# Shaping a minibinder for an AraC family regulator

The target is an AraC family transcriptional regulator from Actinomycetes, possibly just one domain of it.

Target sequence: MRTLQRLFAEYAGISPAWMLRRLRLIEAAERVARGEEVRWAEVAAELGYSDQAHLSRDFTAAIGSTPTAYAAAQRPTGTSPLT

Starting minibinder, 94 residues: MDEEEAEELIEALADIAEELESALENVENGEGDFDSLFSLLDELFDLYREVVQVVVEVSGNPELKKKAKKLKKTVRKYIKKMYKIIMKFAKENQ

In silico complex, binder last:
């Protein structure tokens, strides 16, 4: 029988901090979709990224596009600003 | 993709979300193990990413966009629940 302690040790590269970072990236994407200005340097610092390139790679894995491309796709040219 | 294809995709993704909701209820009731919790989280992250892409693709169709955005919000809610469940398990076993 597997225990949570054994499984957690097996998943040592997947920590609570990593999961929280992924959730925070999703929340940042939602702010962009609402039309909020997101300061990506501040997001990177808050989440412990050493540079924005690393943040951009993780954002792309979570969201499907870079922060810049995602923000551009939300701009209202024939679309709702609430997206 | 055309509007009919987009609507079918949204419905298929919604069906997947319902299946994952059932799995989420099982883990909330304490029936999941750590391996299944991470697997479910991975599936929810994948689903969220796919729904986000559909929202972007249907931006020119307000009705479909509304449906896709509602699904996105639901999947995000499930992800938040999964994070809390995993954090509780980590605390109780660490």
């Amino acid at each position: 029988m597997r225990t949570l302690q054994r499984l957690f040790a097996e998943y040592a590269g997947i920590s609570p901090a990593w999961m929280l970072r992924r959730l925070r990236l999703i929340e940042a994407a939602e702010r962009v979709a609402r039309g909020e200005e997101v300061r990506w340097a501040e997001v990177a610092a808050e989440l412990g990224y050493s540079d924005q390139a690393h943040l951009s790679r993780d954002f792309t894995a979570a969201i499907g596009s870079t922060p810049t491309a995602y923000a551009a796709a939300q701009r209202p040219t024939g679309t709702s600003p609430l997206t | 993709m055309d509007e009919e294809e987009a609507e079918e995709l949204i419905e298929a993704l919604a069906d997947i979300a319902e299946e994952l909701e059932s799995a989420l209820e099982n883990v909330e009731n304490g029936e999941g193990d750590f391996d299944s919790l991470f697997s479910l989280l991975d599936e929810l992250f994948d689903l969220y990413r796919e729904v986000v892409q559909v929202v972007v693709e249907v931006s020119g169709n307000p009705e479909l966009k509304k449906k896709a955005k509602k699904l996105k919000k639901t999947v995000r809610k499930y992800i938040k629940k999964m994070y809390k469940i995993i954090m509780k398990f980590a605390k109780e076993n660490q």

The site is mostly helical. It includes a hydrophobic stretch around target Phe8, Tyr11, Trp18 and Met19, continues past Ile26 and the acidic Glu30, and takes in Ile63, Tyr70 and Gln74. The binder meets it with helices 2 and 3. Below, target residues are marked as such, and all others belong to the binder.

All structures and outcomes here are computed, and none has been checked by experiment. Each design is compared with the working design, the best one so far.

## Around target Met19 and its neighbors

Problem: What does I79A do in helix 3?

Solution: It is computed to be strongly unfavorable. Ile79 only grazes target Leu23 and Ile26, yet with alanine the binder cannot be placed reliably. Such light contacts do not explain so large an effect.

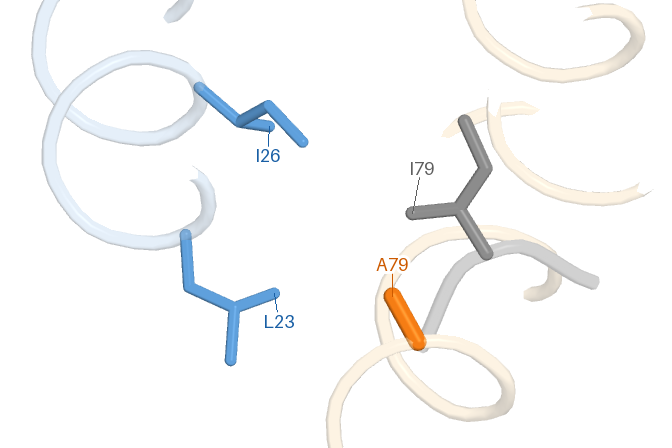
I79A beside target Leu23 and Ile26, with the old side chain gray, the new one orange and target residues blue. Dashes in these pictures mark polar contacts in a single prediction; the discussion ignores those that don't recur across predictions.

Problem: How does I86V/F89E, farther along helix 3, fare?

Solution: It is a better predicted binder and becomes the working design. Val86 keeps isoleucine's contact with target Met19 and adds target Phe8, both suitable partners for a nonpolar side chain. Phe89 only brushes target Leu4, and Glu89 has no lasting partner, so a charge may suit this spot. Either mutation could account for the gain.

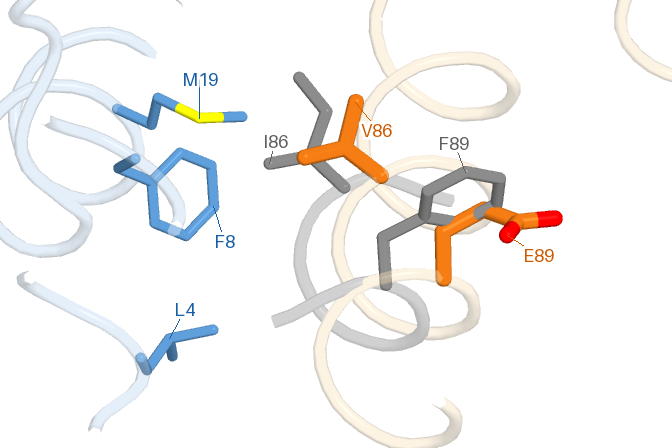
I86V/F89E with target Leu4, Phe8 and Met19.

Problem: What follows from F38N/V56K in helix 2?

Solution: The pair is predicted to weaken binding. Before the change, Phe38 rests against target Phe8 and Tyr11, and Val56 against target Tyr70 and Ala73. Afterward no dependable complex emerges. Both mutations put polar groups on largely nonpolar surfaces, and their effects cannot be separated.

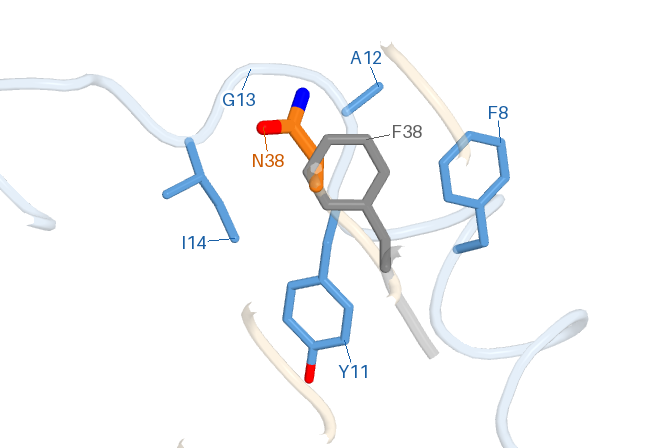
F38N near target Phe8, Tyr11 and Ile14.

Problem: What is the effect of D42M, also in helix 2?

Solution: It is computed to be favorable and is carried forward. Asp42 has no consistent target contact, whereas Met42 lies against target Trp18. Nearby, Phe38 gains target Ile14, although Val86 loses target Phe8. A flexible hydrophobic side chain probably covers the tryptophan ring in a way that a short carboxylate cannot.

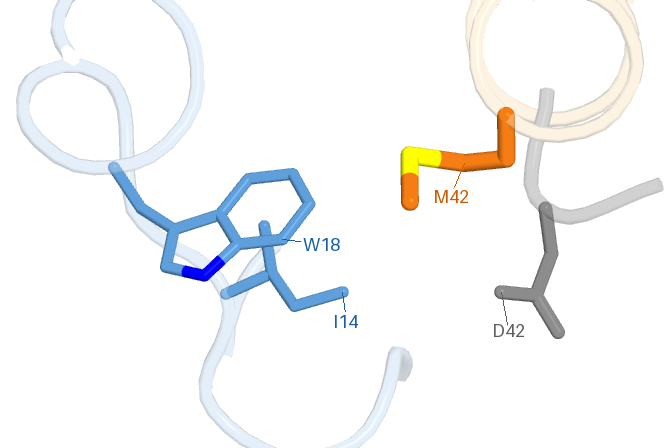
D42M with target Ile14 and Trp18.

Problem: How does helix 3 respond to K73P?

Solution: This design is a poorer predicted binder. Neither lysine nor proline engages the target steadily, so the contacts offer no explanation. Proline lacks the backbone NH that a helix uses for hydrogen bonding and may distort the scaffold.

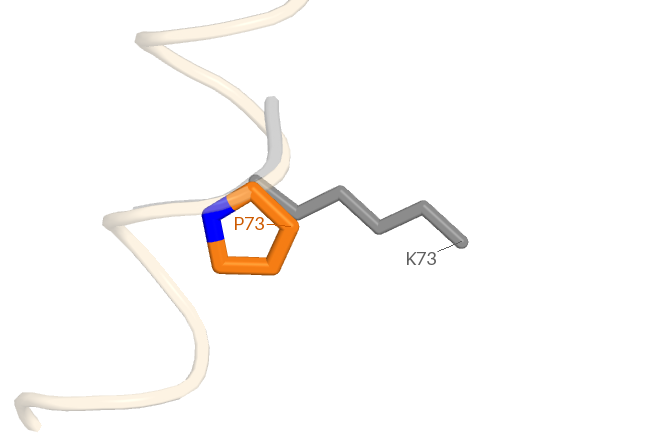
K73P, with no target residue near enough to draw.

Problem: What happens with F38H?

Solution: Predicted binding is about the same, and Phe38 stays. Histidine retains the contacts with target Tyr11 and Ile14 but gives up target Phe8 and Met19. Elsewhere, Lys72 gains target Glu30 and Phe34 loses target Leu4. A flat ring, even a more polar one, may be enough here.

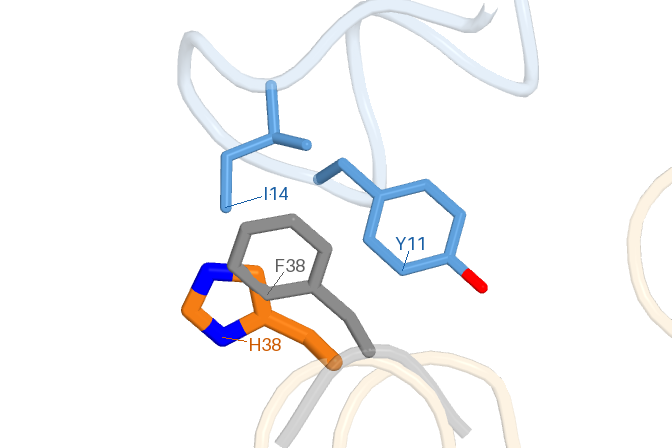
F38H by target Tyr11 and Ile14, with the old binder laid onto the new pose.

## Between target Ile26 and Ile63

Problem: What comes of V52G in helix 2?

Solution: It is computed to be roughly neutral and is not kept. Val52 sits against target Ile63 and Tyr70, which glycine hardly reaches. However, Val55 and Lys72 both gain contact with target Tyr70, suggesting that neighbors make up for the missing side chain.

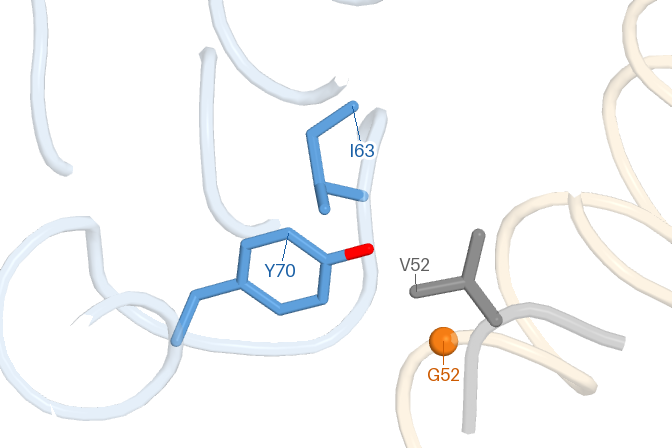
V52G with target Ile63 and Tyr70.

Problem: How does I79Y/Q94Y compare?

Solution: It is a far poorer predicted binder, with no trustworthy placement on the target. In the working design, Ile79 touches target Ile26, while Gln94, at the chain's end, has no stable partner. A bulky tyrosine at 79 could crowd the interface, though Tyr94 may share the blame.

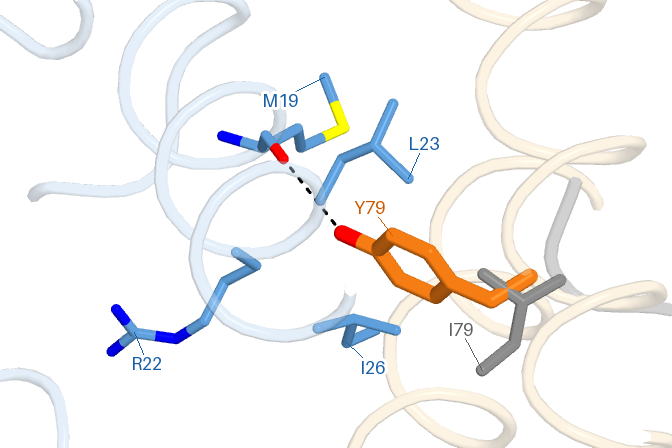
I79Y among target Met19, Arg22, Leu23 and Ile26.

Problem: What does R49F/Q53L do in helix 2?

Solution: It is predicted to weaken binding greatly. Arg49 lies along target Ala62, Ile63 and Gly64, and Gln53 also meets that glycine. The pair removes a like-charge encounter between Arg49 and target Arg22, yet leaves the binder's position uncertain. Exposed backbone at this target helix end may prefer long polar neighbors.

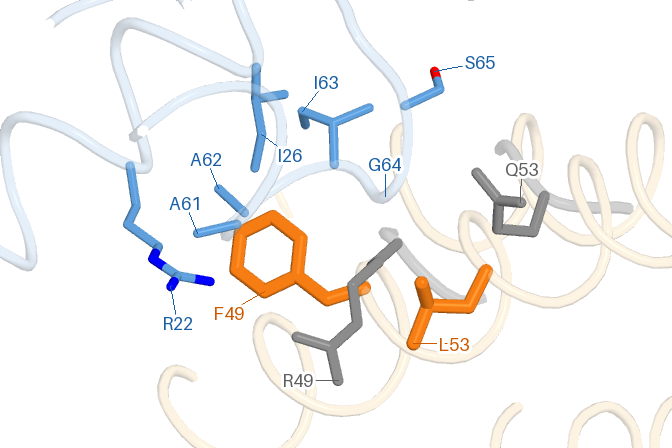
R49F/Q53L with target Arg22, Ile26 and Ala61 through Ser65.

Problem: And what about R49H alone?

Solution: It is computed to be strongly unfavorable. His49 hydrogen bonds to the backbone of target Ala61 and still meets target Gly64, but loses target Ala62 and Ile63. Arginine's long reach appears to be worth more than that bond, despite the positive charge nearby.

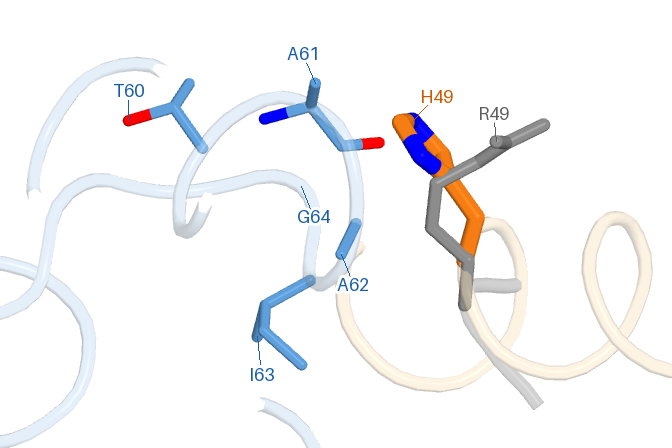
R49H beside target Thr60 through Gly64.

## The flanks and middle of the interface

Problem: How does E7K/K65Y, in helices 1 and 3, turn out?

Solution: The pair is predicted to strengthen binding and joins the working design. Lys65 only skims target Gln74, whereas Tyr65 hydrogen bonds to it and to the backbone of target Ala73. At the other flank, Asp35 gains a hydrogen bond to target Tyr11. Position 7 has no steady contact in either form, so tyrosine's rigidly held hydroxyl is the likelier cause, although it is never tested alone.

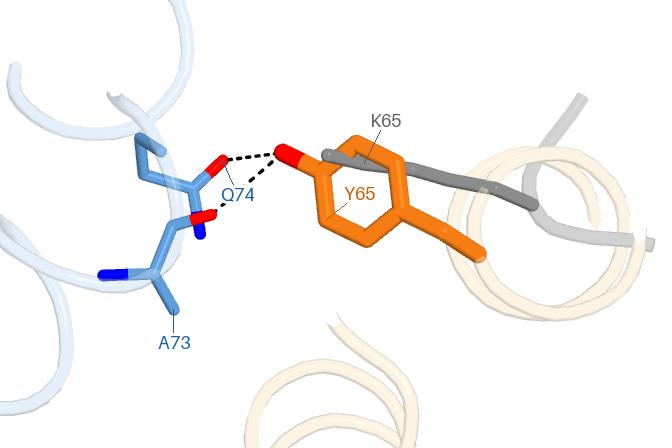
K65Y with target Ala73 and Gln74.

Problem: What results from F34I/F45N in helix 2?

Solution: The design is a much poorer predicted binder and has no convincing bound arrangement. Phe34 had covered target Leu7 and Phe8, and Phe45 had nestled among target Trp18, Arg22, Leu23 and Ile26. Small, polar asparagine seems a poor substitute in that central hollow, but losing the ring at 34 may also matter.

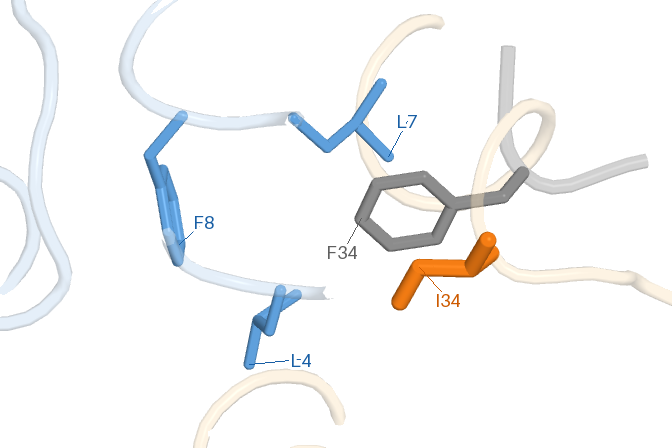
F34I near target Leu4, Leu7 and Phe8.

Problem: Where does D15N/R76A, in helices 1 and 3, lead?

Solution: It is computed to be unfavorable. Position 15 has no regular target partner before or after. Arg76 spans target Ile26 and Glu30, while alanine keeps only the glutamate. Some contacts form elsewhere, but Asp35 loses its hydrogen bond to target Tyr11 and Phe34 leaves target Phe8. The cost cannot be assigned to either mutation alone.

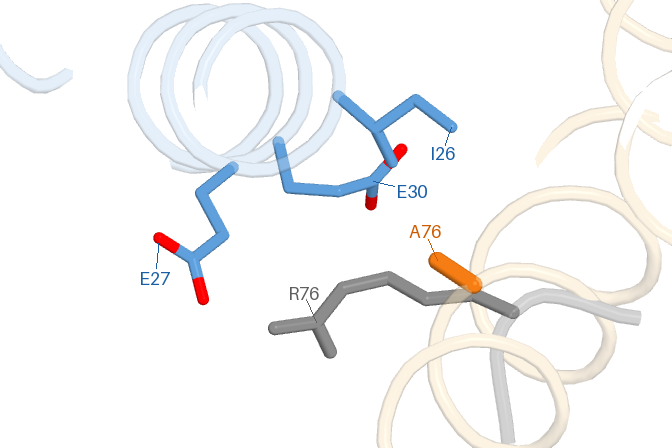
R76A with target Ile26, Glu27 and Glu30.

Problem: What is the outcome of V56N/Q94E?

Solution: Binding is predicted to weaken. Asn56 trades valine's nonpolar contacts with target Tyr70 and Ala73 for a hydrogen bond to target Gln74. Glu94 loses glutamine's faint contact with target Met1 and Arg2, and Asp35 again lets go of target Tyr11. The new bond may not repay the lost hydrophobic cover.

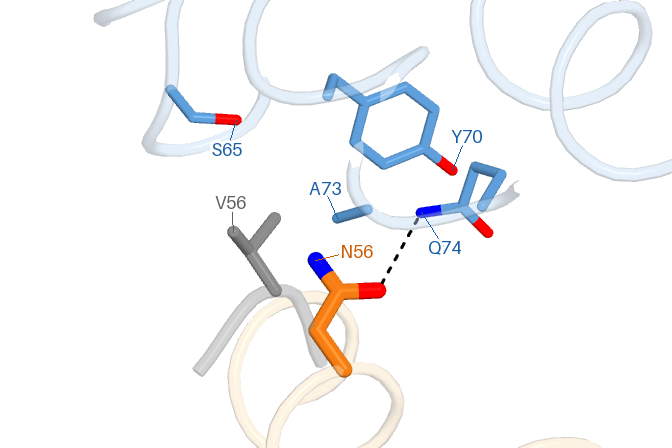
V56N among target Ser65, Tyr70, Ala73 and Gln74.

Problem: How does helix 2 take L41F/Q53K?

Solution: This is a poorer predicted binder. The partners are unchanged, with position 41 on target Met19 and position 53 on target Gly64, so the local contacts explain little. Phe34 loses target Phe8 and Asp35 its bond to target Tyr11, perhaps because the larger side chains alter how the helix sits.

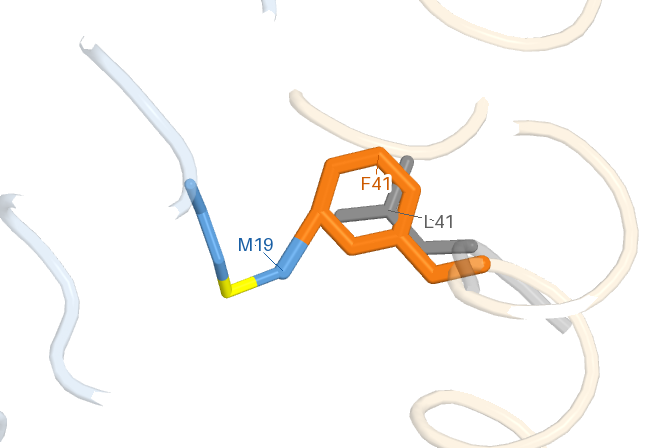
L41F beside target Met19.

## Helices 2 and 3 across the site

Problem: What does K73P do in the current working design?

Solution: Here it is computed to be strongly unfavorable. Position 73 still has no steady target partner, but the binder shifts. Tyr48 picks up target Leu23 and Glu27, while Phe34 loses target Leu7 and Phe38 loses target Met19. This fits a helix distortion that spreads to the interface.

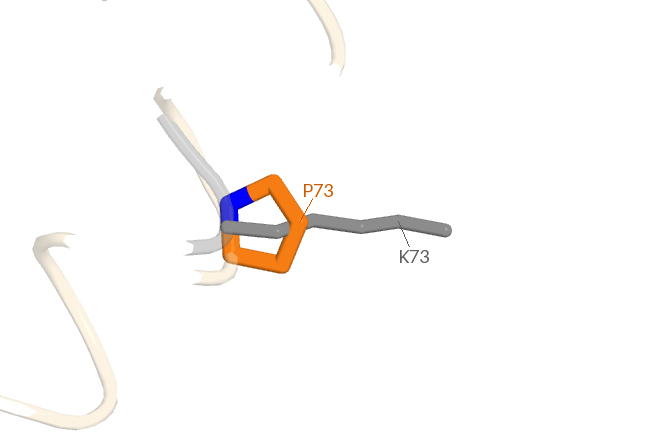
K73P with the old binder laid onto the new pose and no target residue within drawing range.

Problem: What is the effect of F45V/V55I?

Solution: The pair is predicted to weaken binding sharply, and no reliable complex forms in the model. Val55 is only at the fringe of target Tyr70 and Gln74, whereas Phe45 bridges target Trp18, Arg22, Leu23 and Ile26. Valine is hydrophobic but probably too short to replace that ring, though Ile55 could contribute.

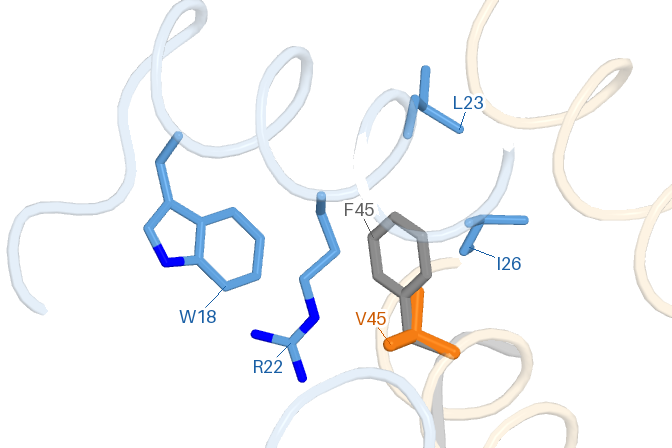
F45V with target Trp18, Arg22, Leu23 and Ile26, the variant laid onto the earlier design's pose.

Problem: How does V52A/R76A fare?

Solution: It is a better predicted binder and becomes the working design. Ala52 keeps target Ile63 but loses target Tyr70, and Ala76 keeps target Glu30 but loses target Ile26. Meanwhile, Tyr48 settles against target Glu30, and Lys69 reaches target Ala33 and hydrogen bonds to its backbone. Two small side chains may let the helices seat differently. Since R76A is also part of an unfavorable pair, its value may depend on context.

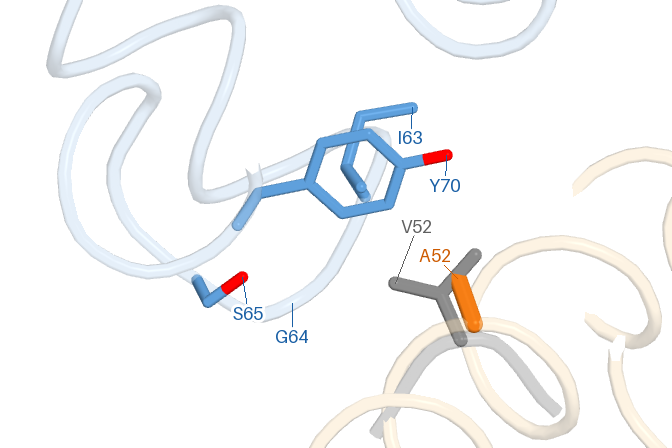
V52A near target Ile63, Gly64, Ser65 and Tyr70.

Problem: What does I79A do in this background?

Solution: Predicted binding is essentially unchanged, so Ile79 stays. Isoleucine lightly touches target Leu23 and Ile26, and alanine only the leucine. Lys80 gains contact with target Leu23 and a salt bridge to target Glu27, which may compensate. A mutation that is very costly in the starting design is tolerated here, possibly because the interface now has more support elsewhere.

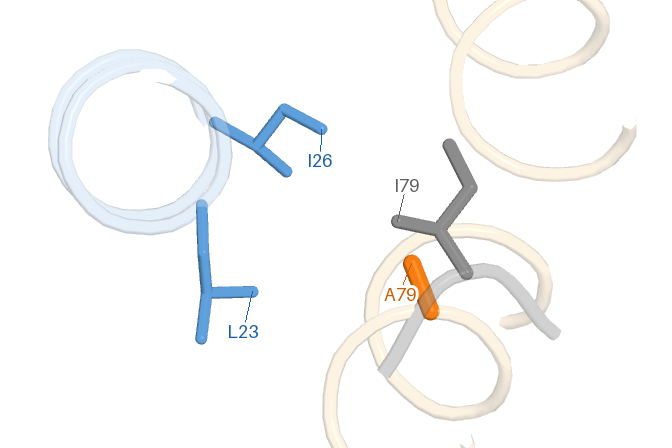
I79A with target Leu23 and Ile26.

## The whole interface

The best design carries E7K/D42M/V52A/K65Y/R76A/I86V/F89E. It is a far better predicted binder than the starting design, and its interface is modelled with confidence.

Final sequence: MDEEEAKELIEALADIAEELESALENVENGEGDFDSLFSLLMELFDLYREVAQVVVEVSGNPELYKKAKKLKKTVAKYIKKMYKIVMKEAKENQ

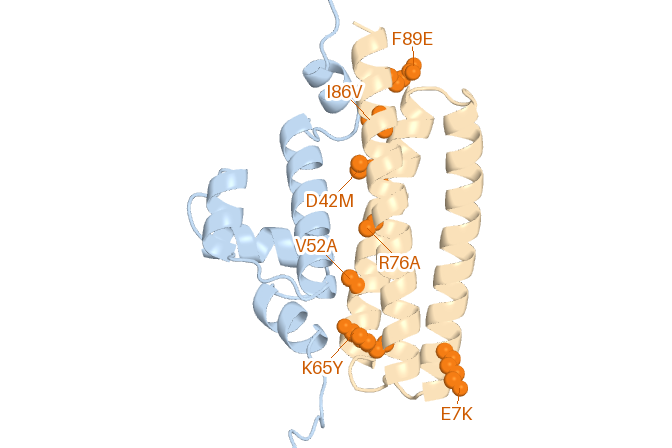
The whole final complex, with the target pale blue, the binder pale orange and side chains that differ from the start as orange spheres.

The predictions favor a hydrophobic face on helix 2. Phe45 lies between target Trp18 and Ile26, Met42 covers target Trp18, and Leu41 meets target Met19, joined from helix 3 by Tyr83, Val86 and Met87. Position 38 accepts phenylalanine or histidine beside target Tyr11, while nonpolar Val56 suits target Tyr70 and Ala73.

Around that face, they favor the long Arg49 beside target Ala62 and Ile63, along with hydrogen bonds from Asp35 to target Tyr11, Tyr48 to target Glu30 and Tyr65 to target Gln74. Alanines at 52 and 76 are favored as a pair.

They disfavor proline at 73 and histidine at 49. On the less direct evidence of paired mutations, they also argue against shrinking Phe45, enlarging Leu41 or Ile79, and making Val56 polar. A new hydrogen bond is no guarantee of better predicted binding when it comes at the cost of nonpolar contact.